User: A glutamate sits on a helix beside an exposed strand in my target, the enamine deaminase RidA from Alphaproteobacteria. How does my 65-residue minibinder engage that site?

Target: MTRTLISSGSPFEKQVGYSRAVVDGDWAFVAGTTGYDPETRVMPDSAAEQARNALGVIERALDEAGFAMADIVRATYYFTDAAYWDEVGPVLGEIFGEIRPAATALIAGLIKPEMKVEIEVTAKRR

Starting binder: GLTIAERKRLRLDAFLAAIEERGKDEEYEAKIIAEDDDGYEYLFVFEYNPKTDDVYADRDILRRR

Predicted starting complex, target first:
């Protein structure tokens, strides 16, 4: 089956060799996504706002891939500090409260100091 | 109106169907300009690589509205 490589126009994707999302059959694998505003490319200070931005980018990538947020079955949350998990939790509950993917949350360093959260999801069509 | 992601998905579906109809033994490319309701212009670039059986589907924002 033909594999589709979804790109969002970032020159960094081509330089580093990654896709925004990869579609293989009934599966979509969405790249780890941080909280830059997709229009302005500014990183907000709030971890909650970063998470909202990241989830919006993920939703757009899934739409382009022919999937919906409701198809997400696996989510991984990377936080640079435990306090950000507490701050972001309500945002995750708002968005994933009905979807309820299998999830992991952990503390890890991220590539840039302004990044407080990174979100990685996998989706599967029914 | 359709969102830009929905417009891209529709055009990508057409591109995928065209590959299936014409055959998977050569390269294909499509470049499509689309606008969203806010007047931003986007360039969709679709490429098929027969050696890998991959479709690349890019969306790039153009500078004008």
């Amino acid at each position: 089956m033909t594999r589709t490589l979804i790109s969002s126009g970032s020159p960094f994707e081509k330089q580093v060799g990654y896709s925004r999302a990869v579609v293989d059959g009934d599966w979509a694998f969405v790249a780890g996504t941080t909280g830059y505003d997709p229009e302005t490319r500014v990183m907000p200070d709030s971890a909650a706002e970063q998470a909202r931005n990241a989830l919006g980018v993920i939703e757009r990538a899934l739409d382009e891939a022919g999937f919906a947020m409701a198809d997400i079955v696996r989510a991984t949350y990377y936080f640079t500090d435990a306090a950000y998990w507490d701050e972001v939790g309500p945002v995750l509950g708002e968005i994933f409260g009905e979807i309820r993917p299998a999830a992991t949350a952990l503390i890890a360093g991220l590539i840039k100091p302004e990044m407080k959260v990174e979100i990685e999801v996998t989706a599967k069509r029914r | 109106g359709l969102t830009i992601a929905e417009r891209k998905r529709l055009r990508l579906d057409a591109f995928l169907a065209a590959i299936e109809e014409r055959g998977k033994d050569e390269e294909y490319e499509a470049k499509i300009i689309a606008e969203d309701d806010d007047g931003y212009e986007y360039l969709f670039v679709f490429e098929y690589n027969p050696k890998t059986d991959d479709v690349y589907a890019d969306r790039d924002i153009l500078r004008r509205r």

Expert: All structures and binding effects here are computed predictions, without experimental measurement. Binder residues 53 to 59, on its third strand, pair backbone to backbone with target Arg3 through Gly9. Binder Lys8 and Arg59 form salt bridges with that glutamate, target Glu64. Each mutant is built on and compared with the template, the best design so far.

User: Would the Asp54His, Ala57Lys, Asp58Thr mutant bind more weakly or more strongly?

Expert: More weakly, by prediction. Lys57 gains a salt bridge to target Glu64, but Thr58 lacks the aspartate's hydrogen bonds to target Ser7 and Gly9. No single substitution can be blamed.

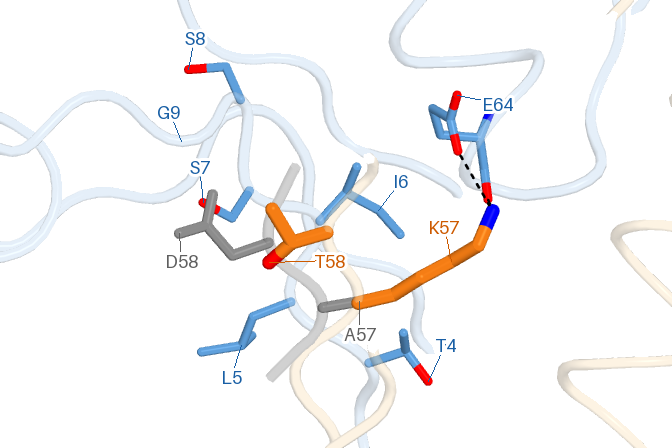
Ala57Lys and Asp58Thr near target Ser7, Gly9 and Glu64, with old side chains gray, new ones orange and target residues blue. Each close-up shows one of several predicted models, with close polar atoms joined by dashes; some don't hold up in repeat predictions, and the text doesn't count them.

User: Is Val55Leu with Asp58Tyr a gain-of-affinity pair?

Expert: No, it reduces predicted affinity. Leu55 loses valine's packing against target Thr4, and Tyr58 lies along target Ser7 to Gly9 without the aspartate's hydrogen bonds.

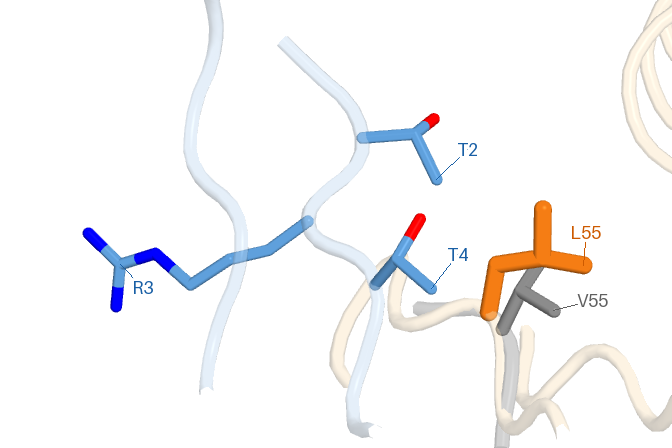
Val55Leu beside target Thr2, Arg3 and Thr4.

User: What do Leu12Phe, Asp53Ala and Asp60Asn do to affinity?

Expert: They reduce it sharply in the model, which finds no reliable placement. Alanine cannot make Asp53's side-chain hydrogen bond to target Thr2, one possible cause.

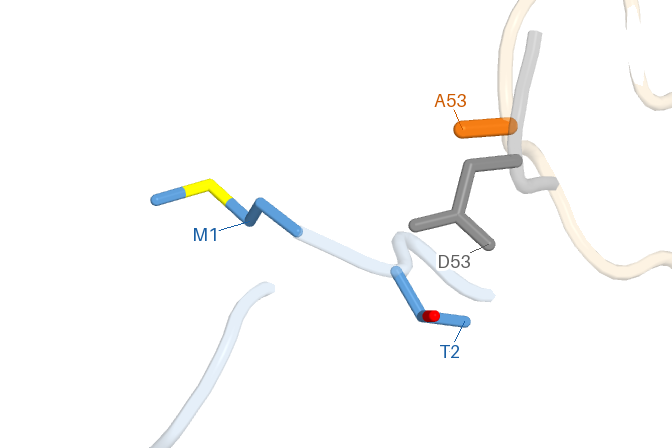
Asp53Ala beside target Met1 and Thr2.

User: If Lys8Phe and Asp54Ile were made, would binding suffer?

Expert: No, it is expected to hold about steady, so the template stays. Phe8 trades lysine's salt bridge and hydrogen bond for packing against target Ile6, while position 54 still touches target Leu5.

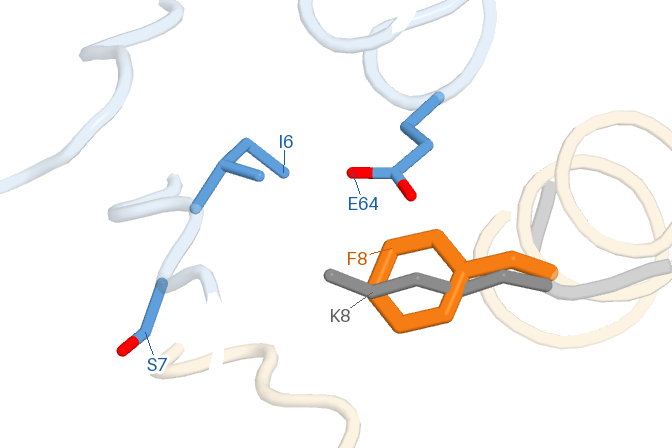
Lys8Phe near target Ile6, Ser7 and Glu64.

User: Would Asp54Tyr with Ala57Thr bind more weakly or more strongly?

Expert: Much more weakly, the prediction suggests. Both positions lie on the pairing strand, but no dependable complex emerges to show why.

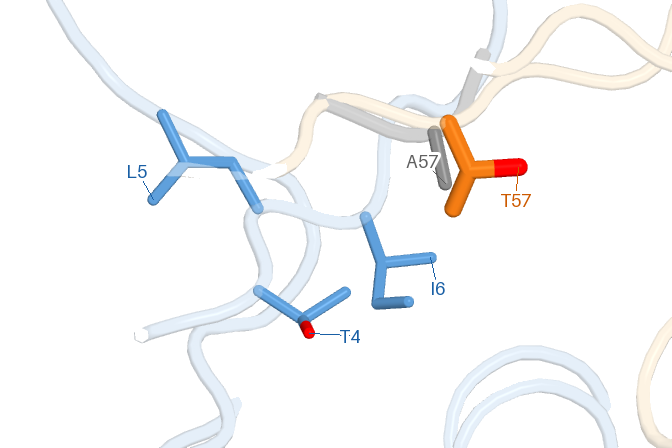
Ala57Thr beside target Thr4, Leu5 and Ile6.

User: Is Asp58Lys a gain-of-affinity substitution?

Expert: No, computed affinity falls. Lysine touches target Ser7 and Gly9 but hydrogen-bonds to neither, suggesting that this spot prefers an acceptor such as aspartate's carboxylate.

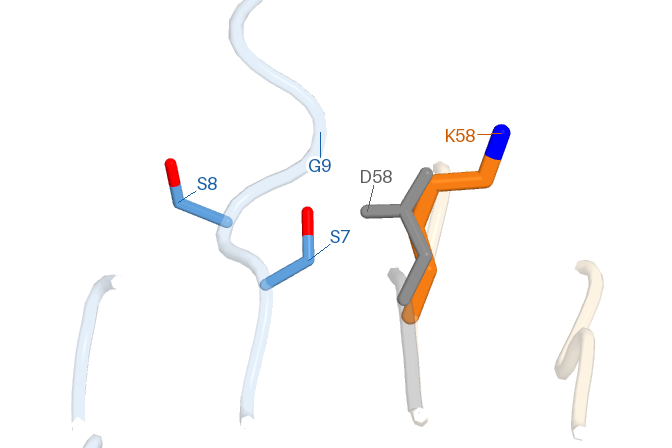
Asp58Lys beside target Ser7, Ser8 and Gly9.

User: What does Arg9His do to affinity?

Expert: It raises predicted affinity, and this mutant becomes the template. On the binder's helix, arginine hydrogen-bonds to the backbone of target Glu64 and Ala65. Histidine bonds to Glu64 and Gly66 and adds packing against Glu64, so its compact ring may fit the end of the target helix better.

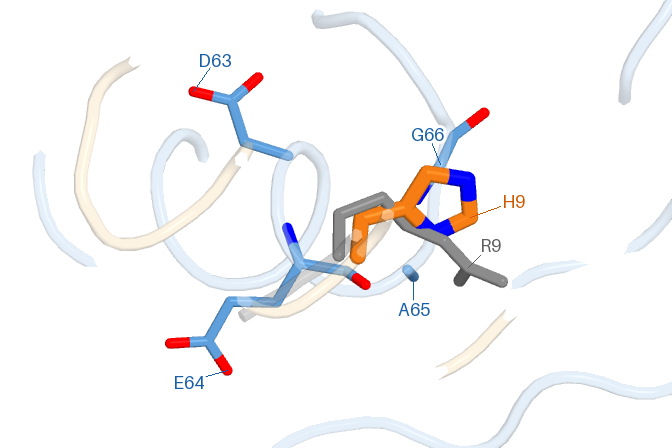
Arg9His near target Glu64, Ala65 and Gly66.

User: With Ala14Lys, Tyr42Trp and Asp54Ile, would binding suffer?

Expert: No, modelled binding improves, and all three carry forward. Only position 54 steadily contacts the target, at Leu5, which plausibly suits hydrophobic isoleucine better than aspartate. Still, Asp54Ile brings no net gain alongside Lys8Phe, so the credit is uncertain.

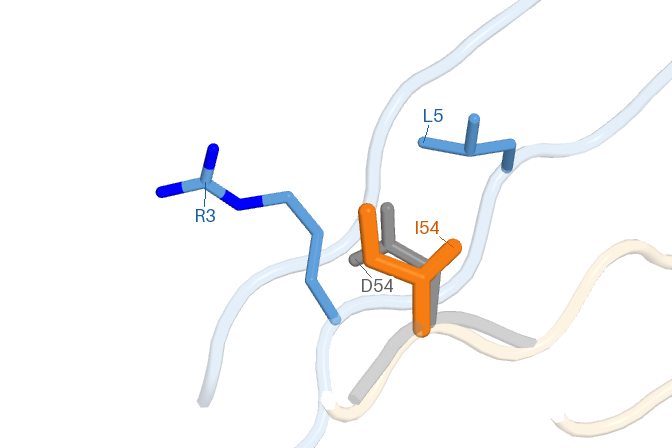
Asp54Ile beside target Arg3 and Leu5.

User: Would His9Arg with Asp53Glu weaken or strengthen binding?

Expert: Weaken it, by prediction. Arg9 undoes the earlier substitution, while the longer Glu53 keeps its backbone pairing but loses the aspartate's hydrogen bonds to target Thr2. Binder Lys24 also lets go of Thr2.

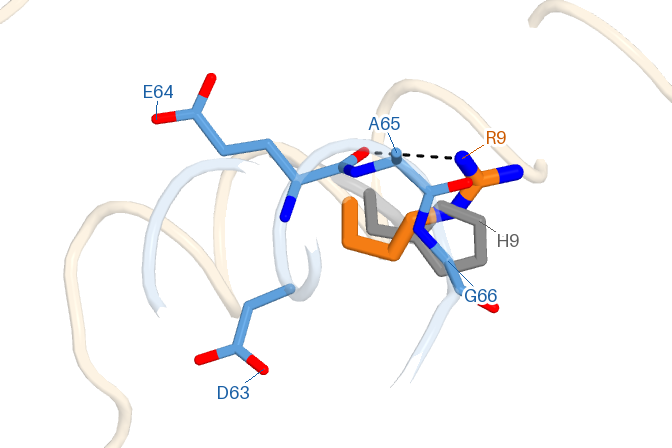
His9Arg near target Glu64, Ala65 and Gly66.

User: Do Leu12Arg and Ala57Phe bring a gain in affinity?

Expert: No, a large predicted loss. Position 12 leaves target Thr4 to hydrogen-bond with the target backbone at Asp63 and Glu64, and Phe57 adds contact with target Thr4 and Ile6. Binder Lys8 and His9 each lose a hydrogen bond to the target backbone, perhaps through crowding.

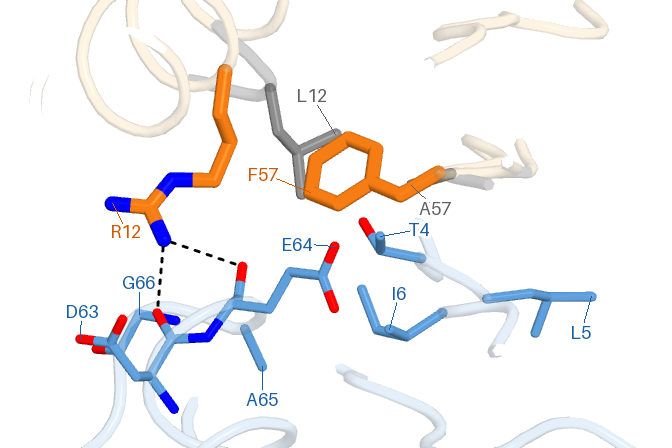
Ala57Phe and Leu12Arg near target Thr4, Ile6, Asp63 and Glu64.

User: What do Glu20Asp and Ala57Leu do to affinity?

Expert: They greatly reduce computed affinity. Glu20 only grazes the target to begin with. Leu57 reaches target Ile6, but binder Lys8, Asp58 and Arg59 each lose a polar contact, so bulk here may disturb its neighbors.

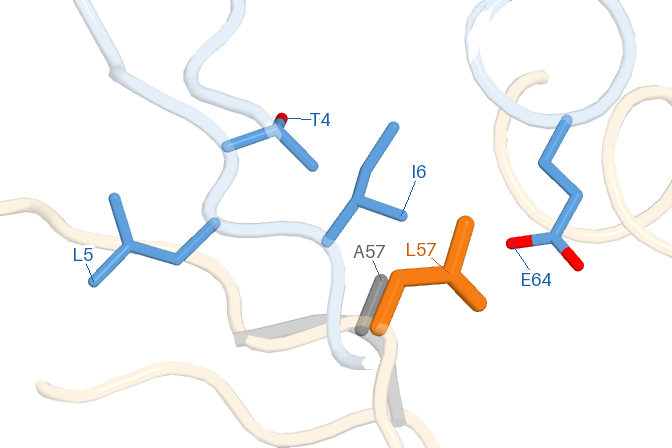
Ala57Leu near target Ile6 and Glu64.

User: If Lys8Glu and Ala57Trp were made, would binding suffer?

Expert: Yes, severely in the model, with no trustworthy bound arrangement. Glu8 might repel target Glu64, and tryptophan might not fit in alanine's place.

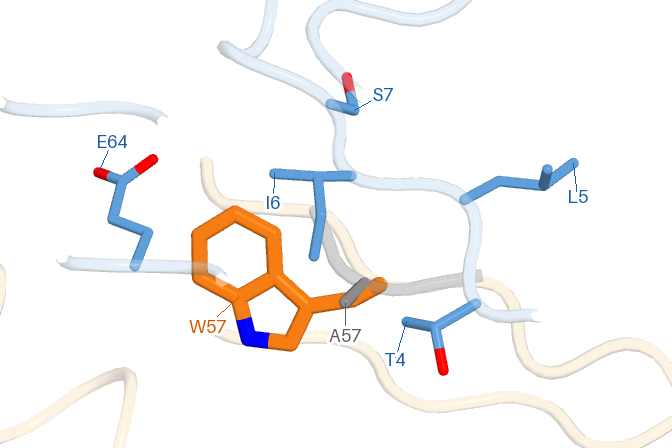
Ala57Trp near target Ile6, Ser7 and Glu64.

User: Would the Asp53Glu, Ala57Val mutant bind more weakly or more strongly?

Expert: Far more weakly, by prediction. Glu53 hydrogen-bonds to target Met1 in place of Thr2. Val57 adds contact with target Ile6, while binder Lys8 loses its bond to target Ser7.

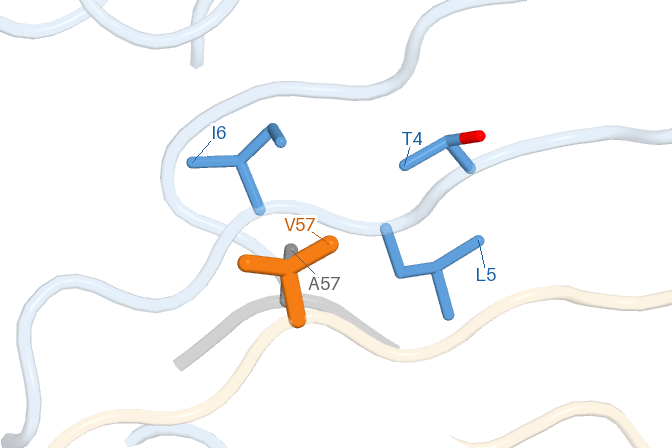
Ala57Val beside target Thr4, Leu5 and Ile6.

User: Is Lys8Phe with His9Arg a gain-of-affinity pair?

Expert: No, expected affinity drops. Target Glu64 loses both its salt bridge from Lys8 and its backbone hydrogen bond from His9. Arg9 also approaches the like charge of target Arg125.

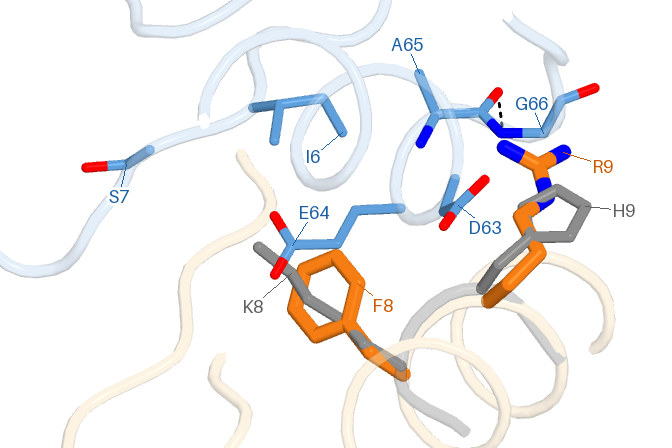
Lys8Phe and His9Arg near target Ser7, Glu64 and Ala65.

User: What does Asp58Ser do to affinity?

Expert: It cuts predicted affinity sharply. Serine still touches target Ser7 but loses the hydrogen bond to the backbone of target Gly9, possibly because it is too short. As a lone substitution, this is good evidence for aspartate here.

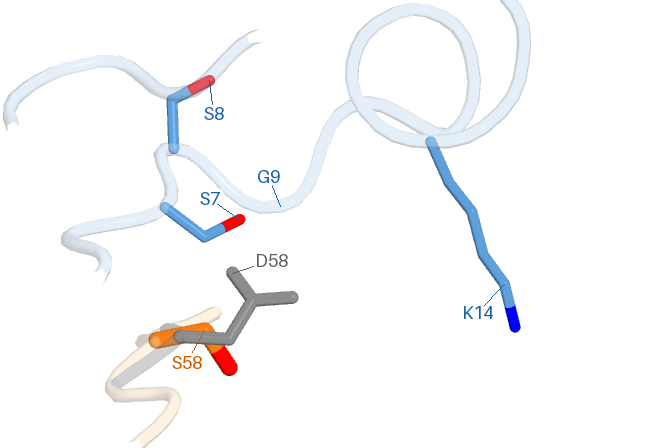
Asp58Ser near target Ser7, Gly9 and Lys14.

User: With Glu6Gln and Tyr56Glu, would binding suffer?

Expert: No, it is predicted to improve, and both join the template. Neutral Gln6 rests against target Asp63, where glutamate puts like charges together. Glu56 keeps tyrosine's contact with target Leu5 and adds a hydrogen bond to target Ser7 and a salt bridge to target Lys14. Better charge matching at either position could explain the gain.

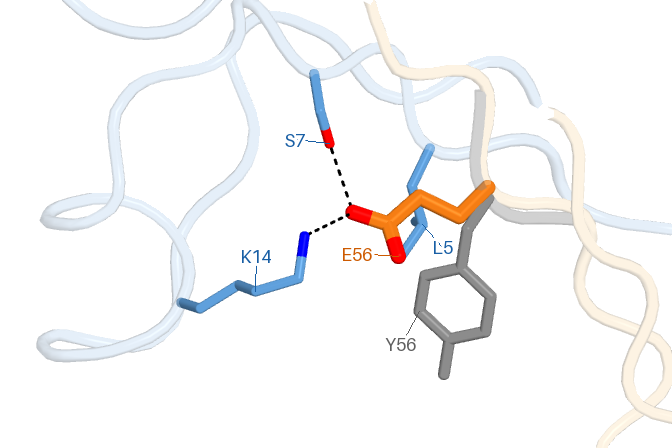
Tyr56Glu near target Leu5, Ser7 and Lys14.

User: On this template, would Lys8Phe with His9Arg weaken or strengthen binding?

Expert: Weaken it again, the model suggests. Phe8 touches target Ile6 but gives up lysine's polar contacts, and Arg9 lacks histidine's bond to target Gly66. Binder Glu56 also loses its bond to target Ser7.

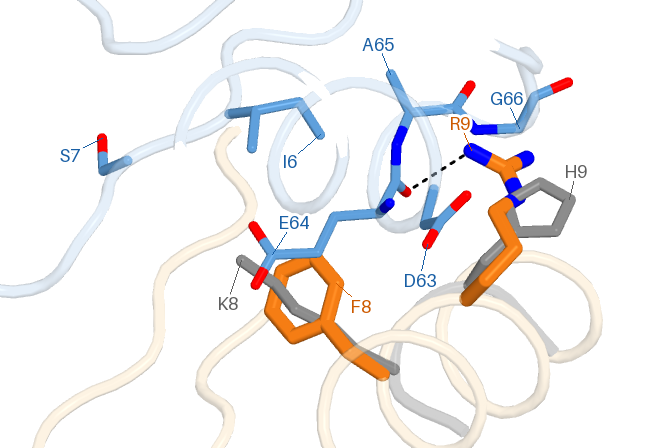
Lys8Phe and His9Arg near target Ile6, Glu64 and Gly66.

User: Do Gln6Asp, His9Tyr and Asp53Gln bring a gain in affinity?

Expert: No, predicted affinity falls steeply, and the binder's placement is uncertain. Returning a negative charge near target Asp63, or disturbing the hydrogen bonds of binder His9 and Asp53, could each contribute.

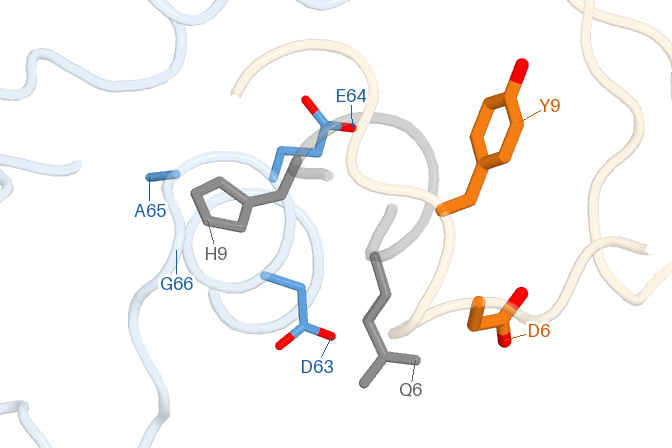
His9Tyr and Gln6Asp, laid onto the template's pose, near target Asp63 to Gly66.

User: What do Lys8Leu and Leu16Tyr do to affinity?

Expert: They lower modelled affinity greatly. Leu8 still touches target Glu64 but forms neither the salt bridge nor the bond to target Ser7. Tyr16 hydrogen-bonds to target Thr4, which leucine only brushes, while binder Leu12 loses its packing there.

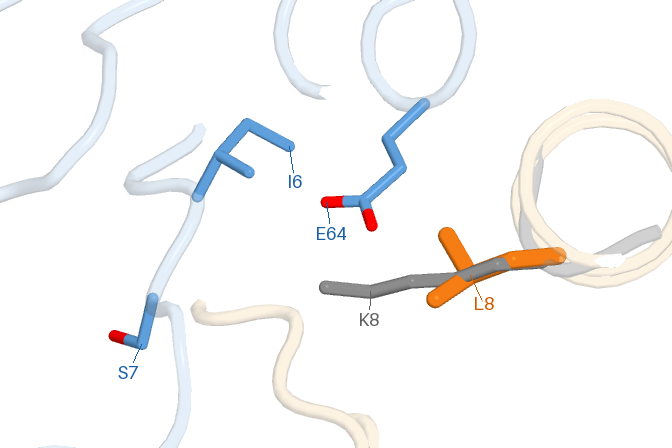
Lys8Leu near target Ile6, Ser7 and Glu64.

User: Which design comes out best?

Expert: The one carrying Glu6Gln, Arg9His, Ala14Lys, Tyr42Trp, Asp54Ile and Tyr56Glu. It is predicted to bind far better than the start, with a confidently modelled interface.

Final binder: GLTIAQRKHLRLDKFLAAIEERGKDEEYEAKIIAEDDDGYEWLFVFEYNPKTDIVEADRDILRRR

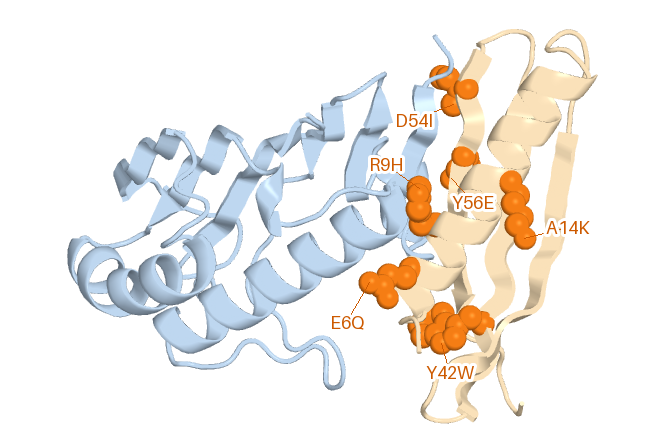
The final complex, with the target pale blue, the binder pale orange and side chains that differ from the start as orange spheres.

User: What does this target want from a binder?

Expert: The predictions favor a strand paired along target Arg3 to Gly9, with aspartates near both ends: binder Asp53 bonding to target Thr2, and Asp58 to target Gly9. Between them, the favored design sets hydrophobic Ile54 and Val55 against target Leu5 and Thr4, points acidic Glu56 toward target Lys14, and keeps Ala57 small.

On the binder's helix, they favor neutral Gln6 beside target Asp63, positive Lys8 joining Arg59 at target Glu64, His9 bonding to the nearby target backbone, and Leu12 against target Thr4.

They argue against replacing either aspartate, enlarging position 57, or generally trading polar contacts for bulk. Only positions 9 and 58 are tested alone, so the other preferences are inferred from combined substitutions.